# Fitting a nanobody to a DUF7674 family protein

This site on a DUF7674 family protein from Olsenella mixes two kinds of chemistry. Its helices display aromatic and aliphatic side chains among several carboxylates and a lysine, so a binder has to cover nonpolar surface without stranding charges away from water. Nothing here has been assayed: the structures and all effects on binding are a model's predictions.

Target sequence: MLLEVFRSKESELNEGLLGSFPEIKSEFESYVSWQDGMETGAFLTYGDVFRSHVERALTTGDSVFHERTADFIENLFLTGDDYATSVVYVGVLEGLKADCDNEKVRAFLKPVTRKQFEELVY

Starting nanobody (VHH): EVQLVESGGGLVQAGESLRLSCAASGSIFRILEMGWYRQPPGKQREGVAAIYIFDIILYAESVKGRFAISKANAKNTVYLQMNSLRPEDTAVYYCKVIVPHAGYWGQGTQVTVSS

Predicted starting complex, target first:
Amino acid sequence: MLLEVFRSKESELNEGLLGSFPEIKSEFESYVSWQDGMETGAFLTYGDVFRSHVERALTTGDSVFHERTADFIENLFLTGDDYATSVVYVGVLEGLKADCDNEKVRAFLKPVTRKQFEELVY
Amino acid sequence: EVQLVESGGGLVQAGESLRLSCAASGSIFRILEMGWYRQPPGKQREGVAAIYIFDIILYAESVKGRFAISKANAKNTVYLQMNSLRPEDTAVYYCKVIVPHAGYWGQGTQVTVSS
Repeated sequence: MLLEVFRSKESELNEGLLGSFPEIKSEFESYVSWQDGMETGAFLTYGDVFRSHVERALTTGDSVFHERTADFIENLFLTGDDYATSVVYVGVLEGLKADCDNEKVRAFLKPVTRKQFEELVY
Repeated sequence: EVQLVESGGGLVQAGESLRLSCAASGSIFRILEMGWYRQPPGKQREGVAAIYIFDIILYAESVKGRFAISKANAKNTVYLQMNSLRPEDTAVYYCKVIVPHAGYWGQGTQVTVSS
């Protein structure tokens, strides 16, 4: 069917991210331009580009961005794809737990994501 | 910094096997991905096999059942066992390691499969 032309998991996650967050496109493209473009490791793009936007939104109080973030990552967890969920868990949630006000983060997360976030230890 | 040393490439005939090794050294706190990519002549680099954090393993469809990826955590080393090699497996093979905030590539090792 389409298996032999299927793009990498990295490309799928990166395309999904830009589709949901077109406002990060400029920073994303700058970040990946000297790397592998859309094939750049998703742990890197989610960890270094997406998470930094989430953190800045916490600082500025951008609740619309948080709501969109919450929906996006909740949907990734609900897919049950081990790779996608590990990217969110390690690339996004661990960093938020370490660097941000945890009550503020917890407050915008959806149920599955919130449970994963709360189970993290410092 | 992390340095990668690849080895094990060479010239073989179709149907034969090769084993690639990639040892990572330097300041390594946590490894998120260790994997193999290849660049066939005149083509873009493509993923071959990777071990991600939590021991998630992915293979390209073209190598499933023929190639096996494994690792030795104590040595920060990843291996690619390549069986039943075909001429289309001819490529420069690159090791890739992703840690927090950085990805590193090996310099590449040539694999040539003659018919």

Numbering is sequential along each chain and follows no antibody scheme. Residues belong to the binder unless marked as the target's. Each mutant is compared with the template, the best design so far, from which it is made.

## The loops over the target's helices

The first mutant combines L32→F and E33→Y in CDR1 with Y52→F in CDR2. In the template, L32 rests on target F43, E33 sits near the like charge of target E10, and Y52 hydrogen-bonds to that glutamate while leaning on target Y83. In this mutant, predicted recognition of the target is far poorer. No reliable pose emerges. Losing the Y52 hydroxyl may cost more than easing the repulsion gains, but the edits cannot be separated.

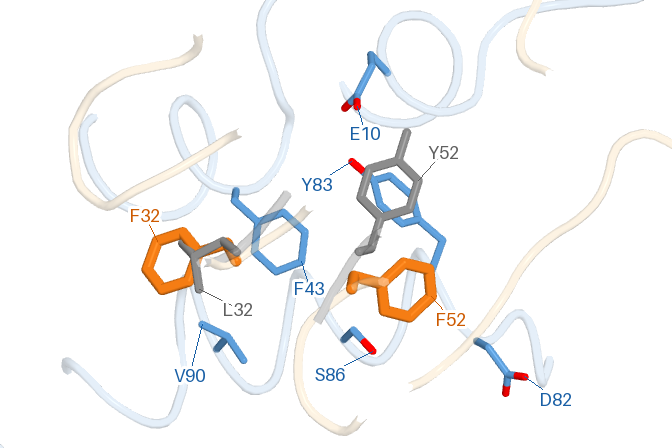
Y52→F and L32→F, with old side chains gray, new ones orange, and target residues, including E10, F43 and Y83, blue. Here and below, any dashes link polar atoms that lie close in one sampled model; the text counts only contacts that most of the models share.

Y52→M comes with I98→R and V99→H in CDR3. Y52 meets target E10 and Y83, while I98 lies against target L44 and V99 only grazes it. Taken as a whole, this mutant is expected to bind far less tightly than the template. Its placement is uncertain, though a charged arginine is plausibly a poor partner for a leucine.

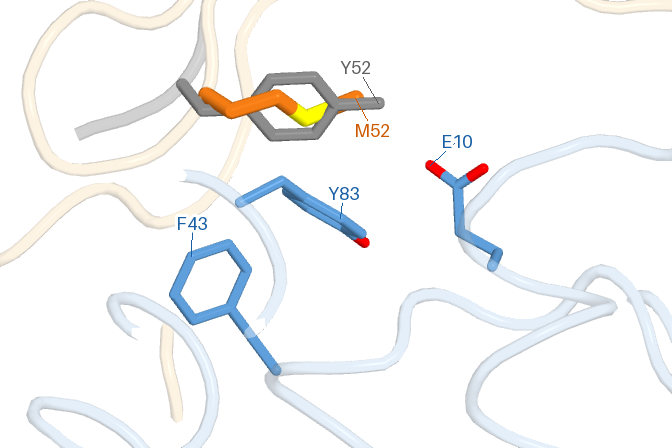
Y52→M overlaid on the template's pose, beside target E10, F43 and Y83.

L32→F, Y52→L and F54→L alter the contacts with target F43, E10 and Y83, along with the ring that spans target S86, Y89 and V90. As I read the prediction, this is a large loss for binding. The model settles on no clear arrangement; two leucines may be unable to cover the surface that the CDR2 rings do.

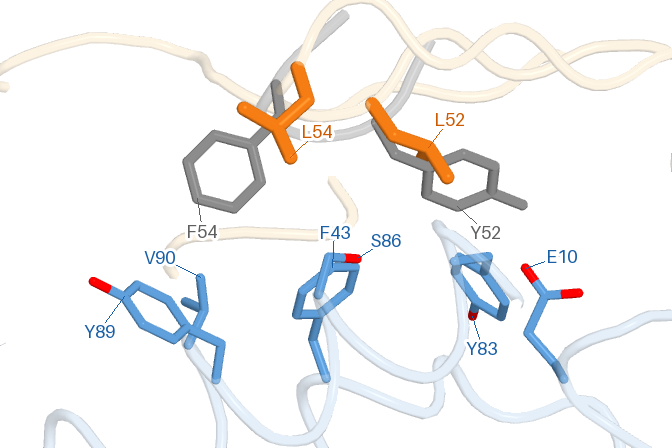
F54→L and Y52→L on the template's pose, near target Y83, S86, Y89 and V90.

Y52→M, I53→D and L58→I all fall in CDR2. Y52 reaches target E10 and Y83, I53 sits on target F43 and V90, and L58 lies along target K9. Following these edits, the modelled complex is far less stable. Its geometry is unresolved, but I suspect the cost of stripping water from an aspartate on a nonpolar patch.

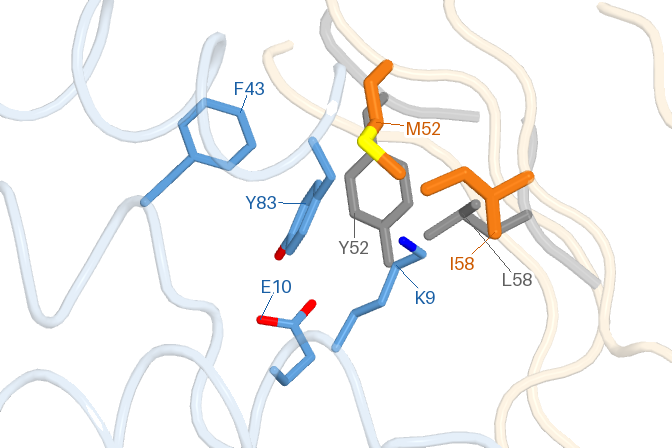
L58→I and Y52→M with target K9, E10, F43 and Y83.

I53→L, F54→M and I98→W keep three side chains hydrophobic while reshaping them. The originals together cover target F43, L44, S86, Y89 and V90. In this mutant, computed recognition is much poorer, and no dependable contacts can be assigned. Shape probably matters here as well as hydrophobicity.

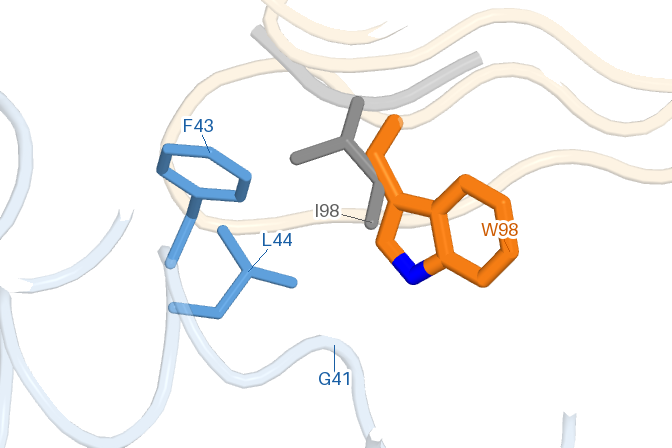
I98→W beside target G41, F43 and L44.

R30→L replaces the CDR1 arginine paired with target E94, while Y52→V and F54→L replace the rings over target Y83, Y89 and V90. Taken together, these edits give a mutant predicted to bind far less tightly than the template. It has no convincing pose. Giving up a salt bridge and two broad rings at once likely removes too much of the interface.

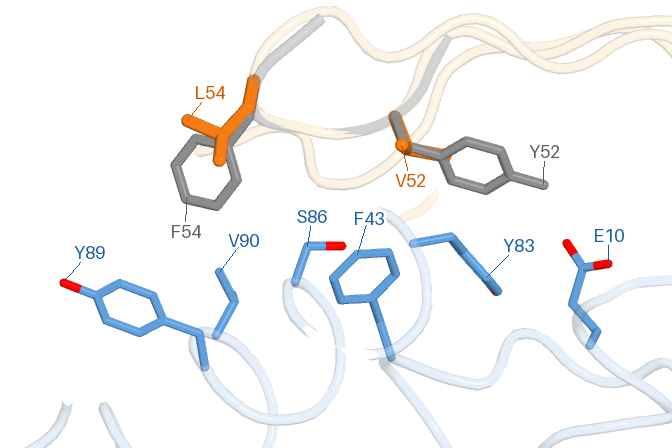
Y52→V and F54→L laid onto the template's pose, near target E10, Y83, Y89 and V90.

L32→V shortens the side chain on target F43, F54→M replaces the ring on target S86, Y89 and V90, and I98→Y enlarges the partner of target L44. The way I see it, the set is a large predicted loss for binding. With the binder's position undetermined, the contacts offer no explanation.

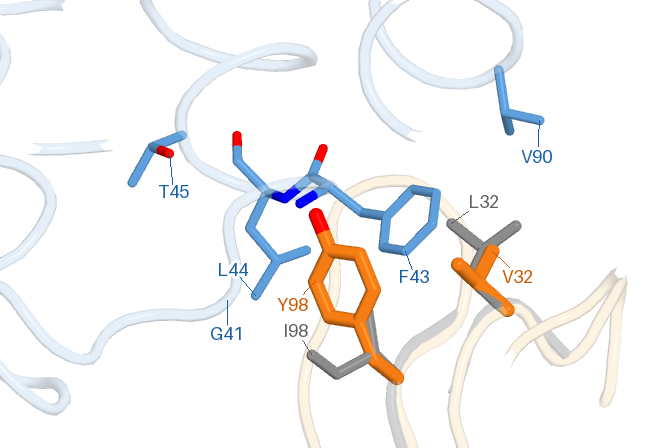
I98→Y and L32→V on the template's pose, with target F43, L44 and V90.

E33→S removes the acid near target E10, while I98→F and V99→A change the close and glancing contacts with target L44. Following these edits, the complex is predicted to be far less stable. No trustworthy pose results even with CDR2 untouched, which hints that position 33 or this part of CDR3 matters too.

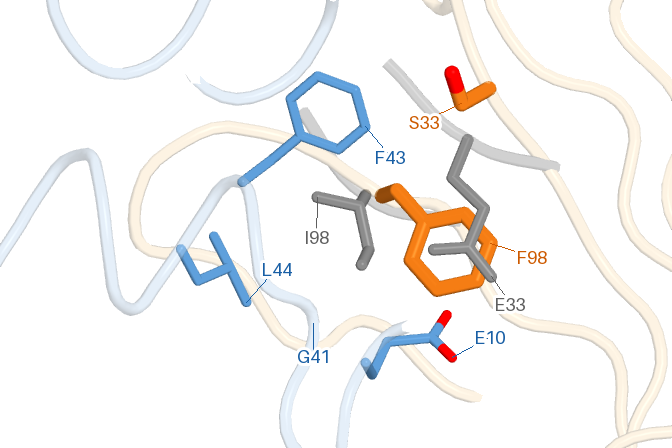
I98→F and E33→S overlaid on the template's pose, near target E10, F43 and L44.

F29→S changes a CDR1 residue with no lasting target contact. It comes with L32→Y and I53→V, where both old residues touch target F43 and I53 also touches target V90. In this mutant, predicted recognition is better, and all three edits enter the template. Y32 and V53 each contact target F43 and V90, while framework Y37 and CDR2 L58 gain target F6. A larger ring and a smaller branched side chain may share the patch more snugly, although no edit can be credited alone.

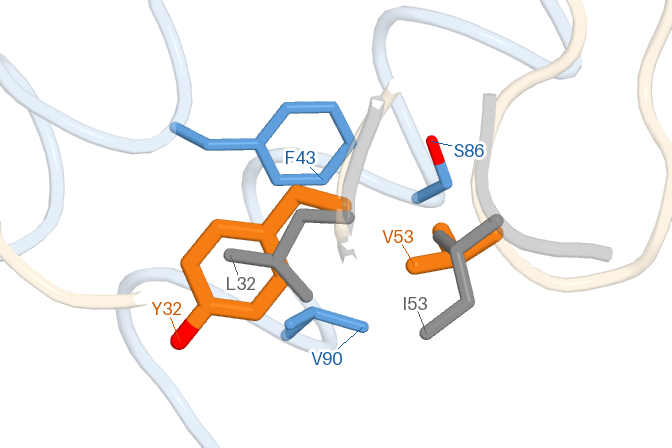
I53→V and L32→Y with target F43, S86 and V90.

E33→R reverses the charge near target E10. Alongside it, Y52→F alters a ring now resting on target F43 and Y83, and I98→V trims the contact with target L44. Taken as a whole, this mutant is expected to bind much less tightly than the new template. The model cannot place it reliably. Any attraction to target E10 seems either not to form or to be outweighed.

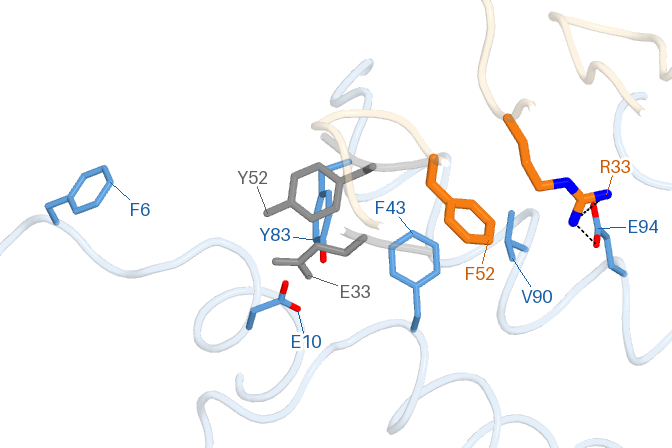
Y52→F and E33→R among target F6, E10, F43 and Y83.

## The flanks of CDR2 and CDR3

Y32→N replaces the ring on target F43 and V90. In CDR2, A50→L enlarges a contact with target F6, and L58→F enlarges one with target F6, K9 and Y83. To my eye, the computed result is a large loss for binding. No firm pose is found; the mutant may uncover one patch while crowding the other.

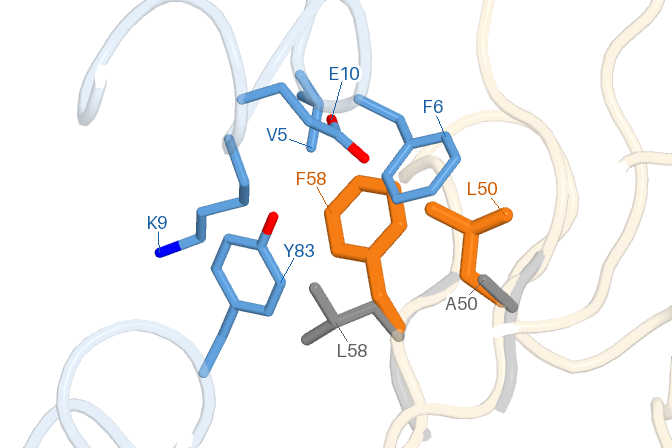
L58→F and A50→L on the template's pose, beside target F6, K9 and Y83.

R30→D puts an acid in place of the salt-bridge partner of target E94. L58→N makes the residue on target F6, K9 and Y83 polar, and Y59→F changes one with no persistent contact. Following these edits, the modelled complex is much less stable. Its arrangement is unclear, but repulsion from target E94 and lost nonpolar contact at position 58 are both plausible causes.

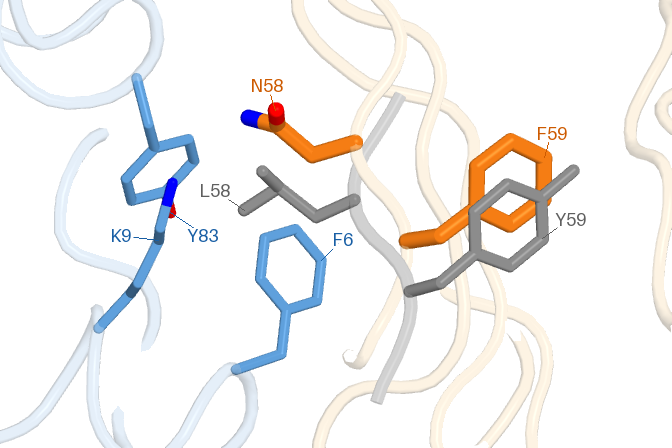
L58→N and Y59→F with target F6, K9 and Y83.

A50→D, I56→L and A102→F change an alanine on target F6, a CDR2 isoleucine on target D82 and a CDR3 alanine that just brushes target L44. In this mutant, predicted recognition is far better, and all three edits are carried forward. The binder shifts: D50 forms a salt bridge with target K9, F102 lies against target W34, and L56 only skims target D82 and S86. E33 now rests on target F43 and Y83 and hydrogen-bonds to the latter, while Y37 and L58 leave target F6 and F54 leaves target S86. The new charge pair and aromatic contact probably outweigh those losses, though their shares are unknown.

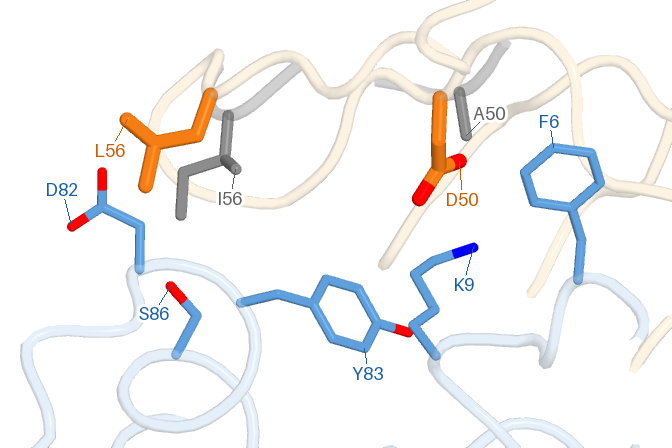
I56→L and A50→D near target F6, K9, D82 and S86.

V53→I and F102→A restore the starting residues where the template touches target F43, V90 and W34, and L56→T changes the light contact with target D82 and S86. Taken together, the edits are predicted to leave binding far weaker than the template's. The pose moves again. I53 keeps only target V90, T56 meets target D82, and A102 grazes target L44 without reaching the tryptophan. Y52 trades target D82 for K9, E33 loses target Y83, and D50 approaches the like charge of target E10. F102 may help hold an orientation that suits D50.

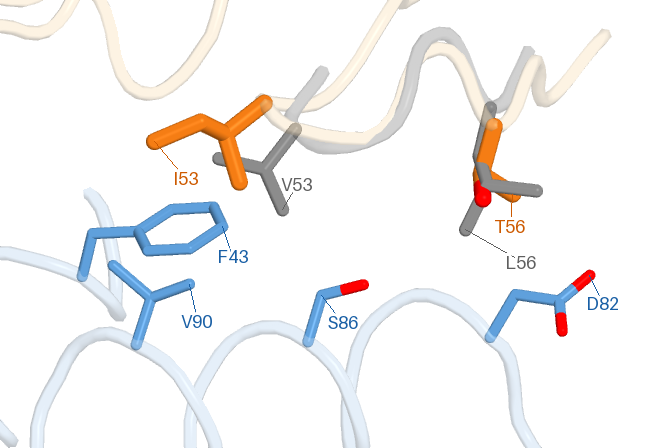
V53→I and L56→T with target F43, D82, S86 and V90.

Y52→F changes a tyrosine that now lies across target D82, Y83 and S86 and hydrogen-bonds to the backbone of target Y83. L56→R and G103→D add charges at glancing contacts, the first with target D82 and S86, the second with target Q35 and L44. I read this as a large predicted loss for binding. No credible pose remains. The missing hydroxyl is one suspect, and an aspartate replacing a flexible CDR3 glycine is another.

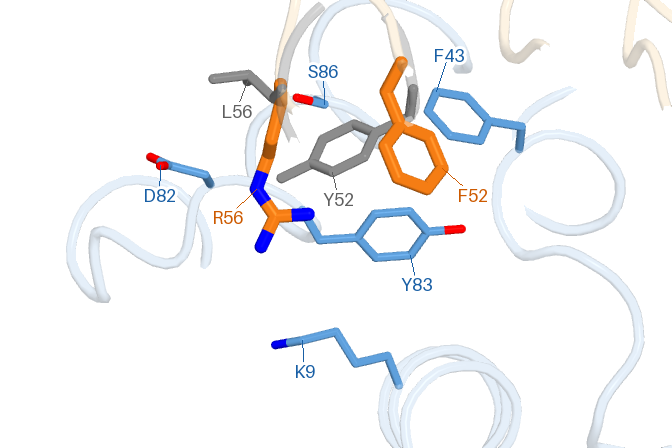
Y52→F and L56→R beside target D82, Y83 and S86.

V53→T, F54→T and L56→Q make three CDR2 residues polar. V53 covers target F43 and V90, F54 covers target Y89 and V90, and L56 brushes target D82 and S86. Following these edits, the computed complex is far less stable. New hydrogen bonds do form, from T54 to target S86 and from Q56 to target D82 and S86. However, T53 loses target F43, T54 loses both of the ring's partners, E33 leaves target Y83, and Y52 leaves target D82. Hydrogen bonds that compete with water apparently cannot repay that lost packing.

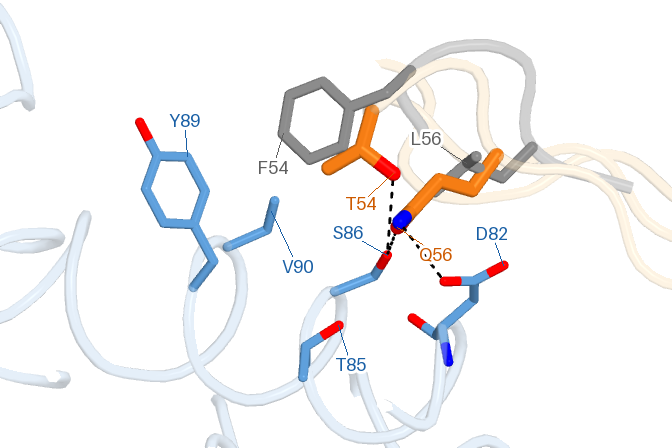
F54→T and L56→Q with target D82, S86, Y89 and V90.

D50→Q neutralizes the partner of target K9, V99→M lengthens a residue at the edge of target L44, and F102→L replaces the ring on target W34. In this mutant, predicted recognition is far poorer. Q50 finds no steady partner, M99 remains marginal, and L102 still touches target W34. E33 also loses target F43, and Y37 loses its hydrogen bond to target K9. The broken salt bridge is a likely cause, though leucine may also suit the tryptophan less well.

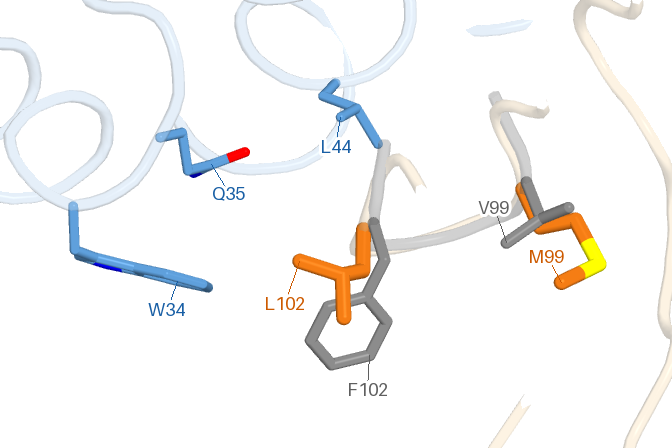
F102→L and V99→M beside target W34, Q35 and L44.

## The whole interface

The best design carries F29→S, L32→Y, A50→D, I53→V, I56→L and A102→F. It is predicted to bind far better than the starting nanobody, with a confidently modelled interface.

Final sequence: EVQLVESGGGLVQAGESLRLSCAASGSISRIYEMGWYRQPPGKQREGVADIYVFDLILYAESVKGRFAISKANAKNTVYLQMNSLRPEDTAVYYCKVIVPHFGYWGQGTQVTVSS

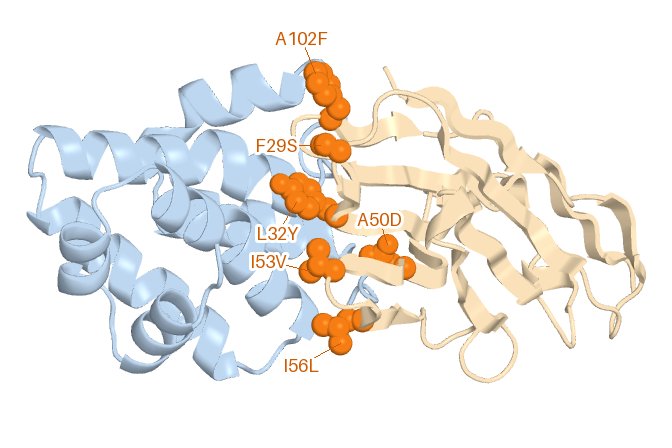
The final complex, with the target pale blue, the binder pale orange and side chains that differ from the start as orange spheres.

Every mutant carries three edits, so preferences at single positions are inferences. The predictions favor a nonpolar center: aromatic Y32 and compact V53 on target F43 and V90, the F54 ring on target Y89 and V90, and branched I98 on target L44. They also favor tyrosine at 52, which offers target Y83 both a ring and a hydrogen bond.

Around that center, they favor complementary charges, R30 with target E94 and D50 with target K9, and an aromatic F102 against target W34. L58 lies along target K9, and hydrogen bonds join E33 to target Y83, Y37 to target K9 and E10, H101 to target D48, and W105 to target D36.

The predictions argue against removing either salt bridge or trading central packing for polar contacts. Every mutant that replaces Y52, F54, L58 or I98 fares far worse, even when the substitute is similar. So does every mutant that replaces E33, which suggests checking what else a residue does before editing away an apparent charge clash.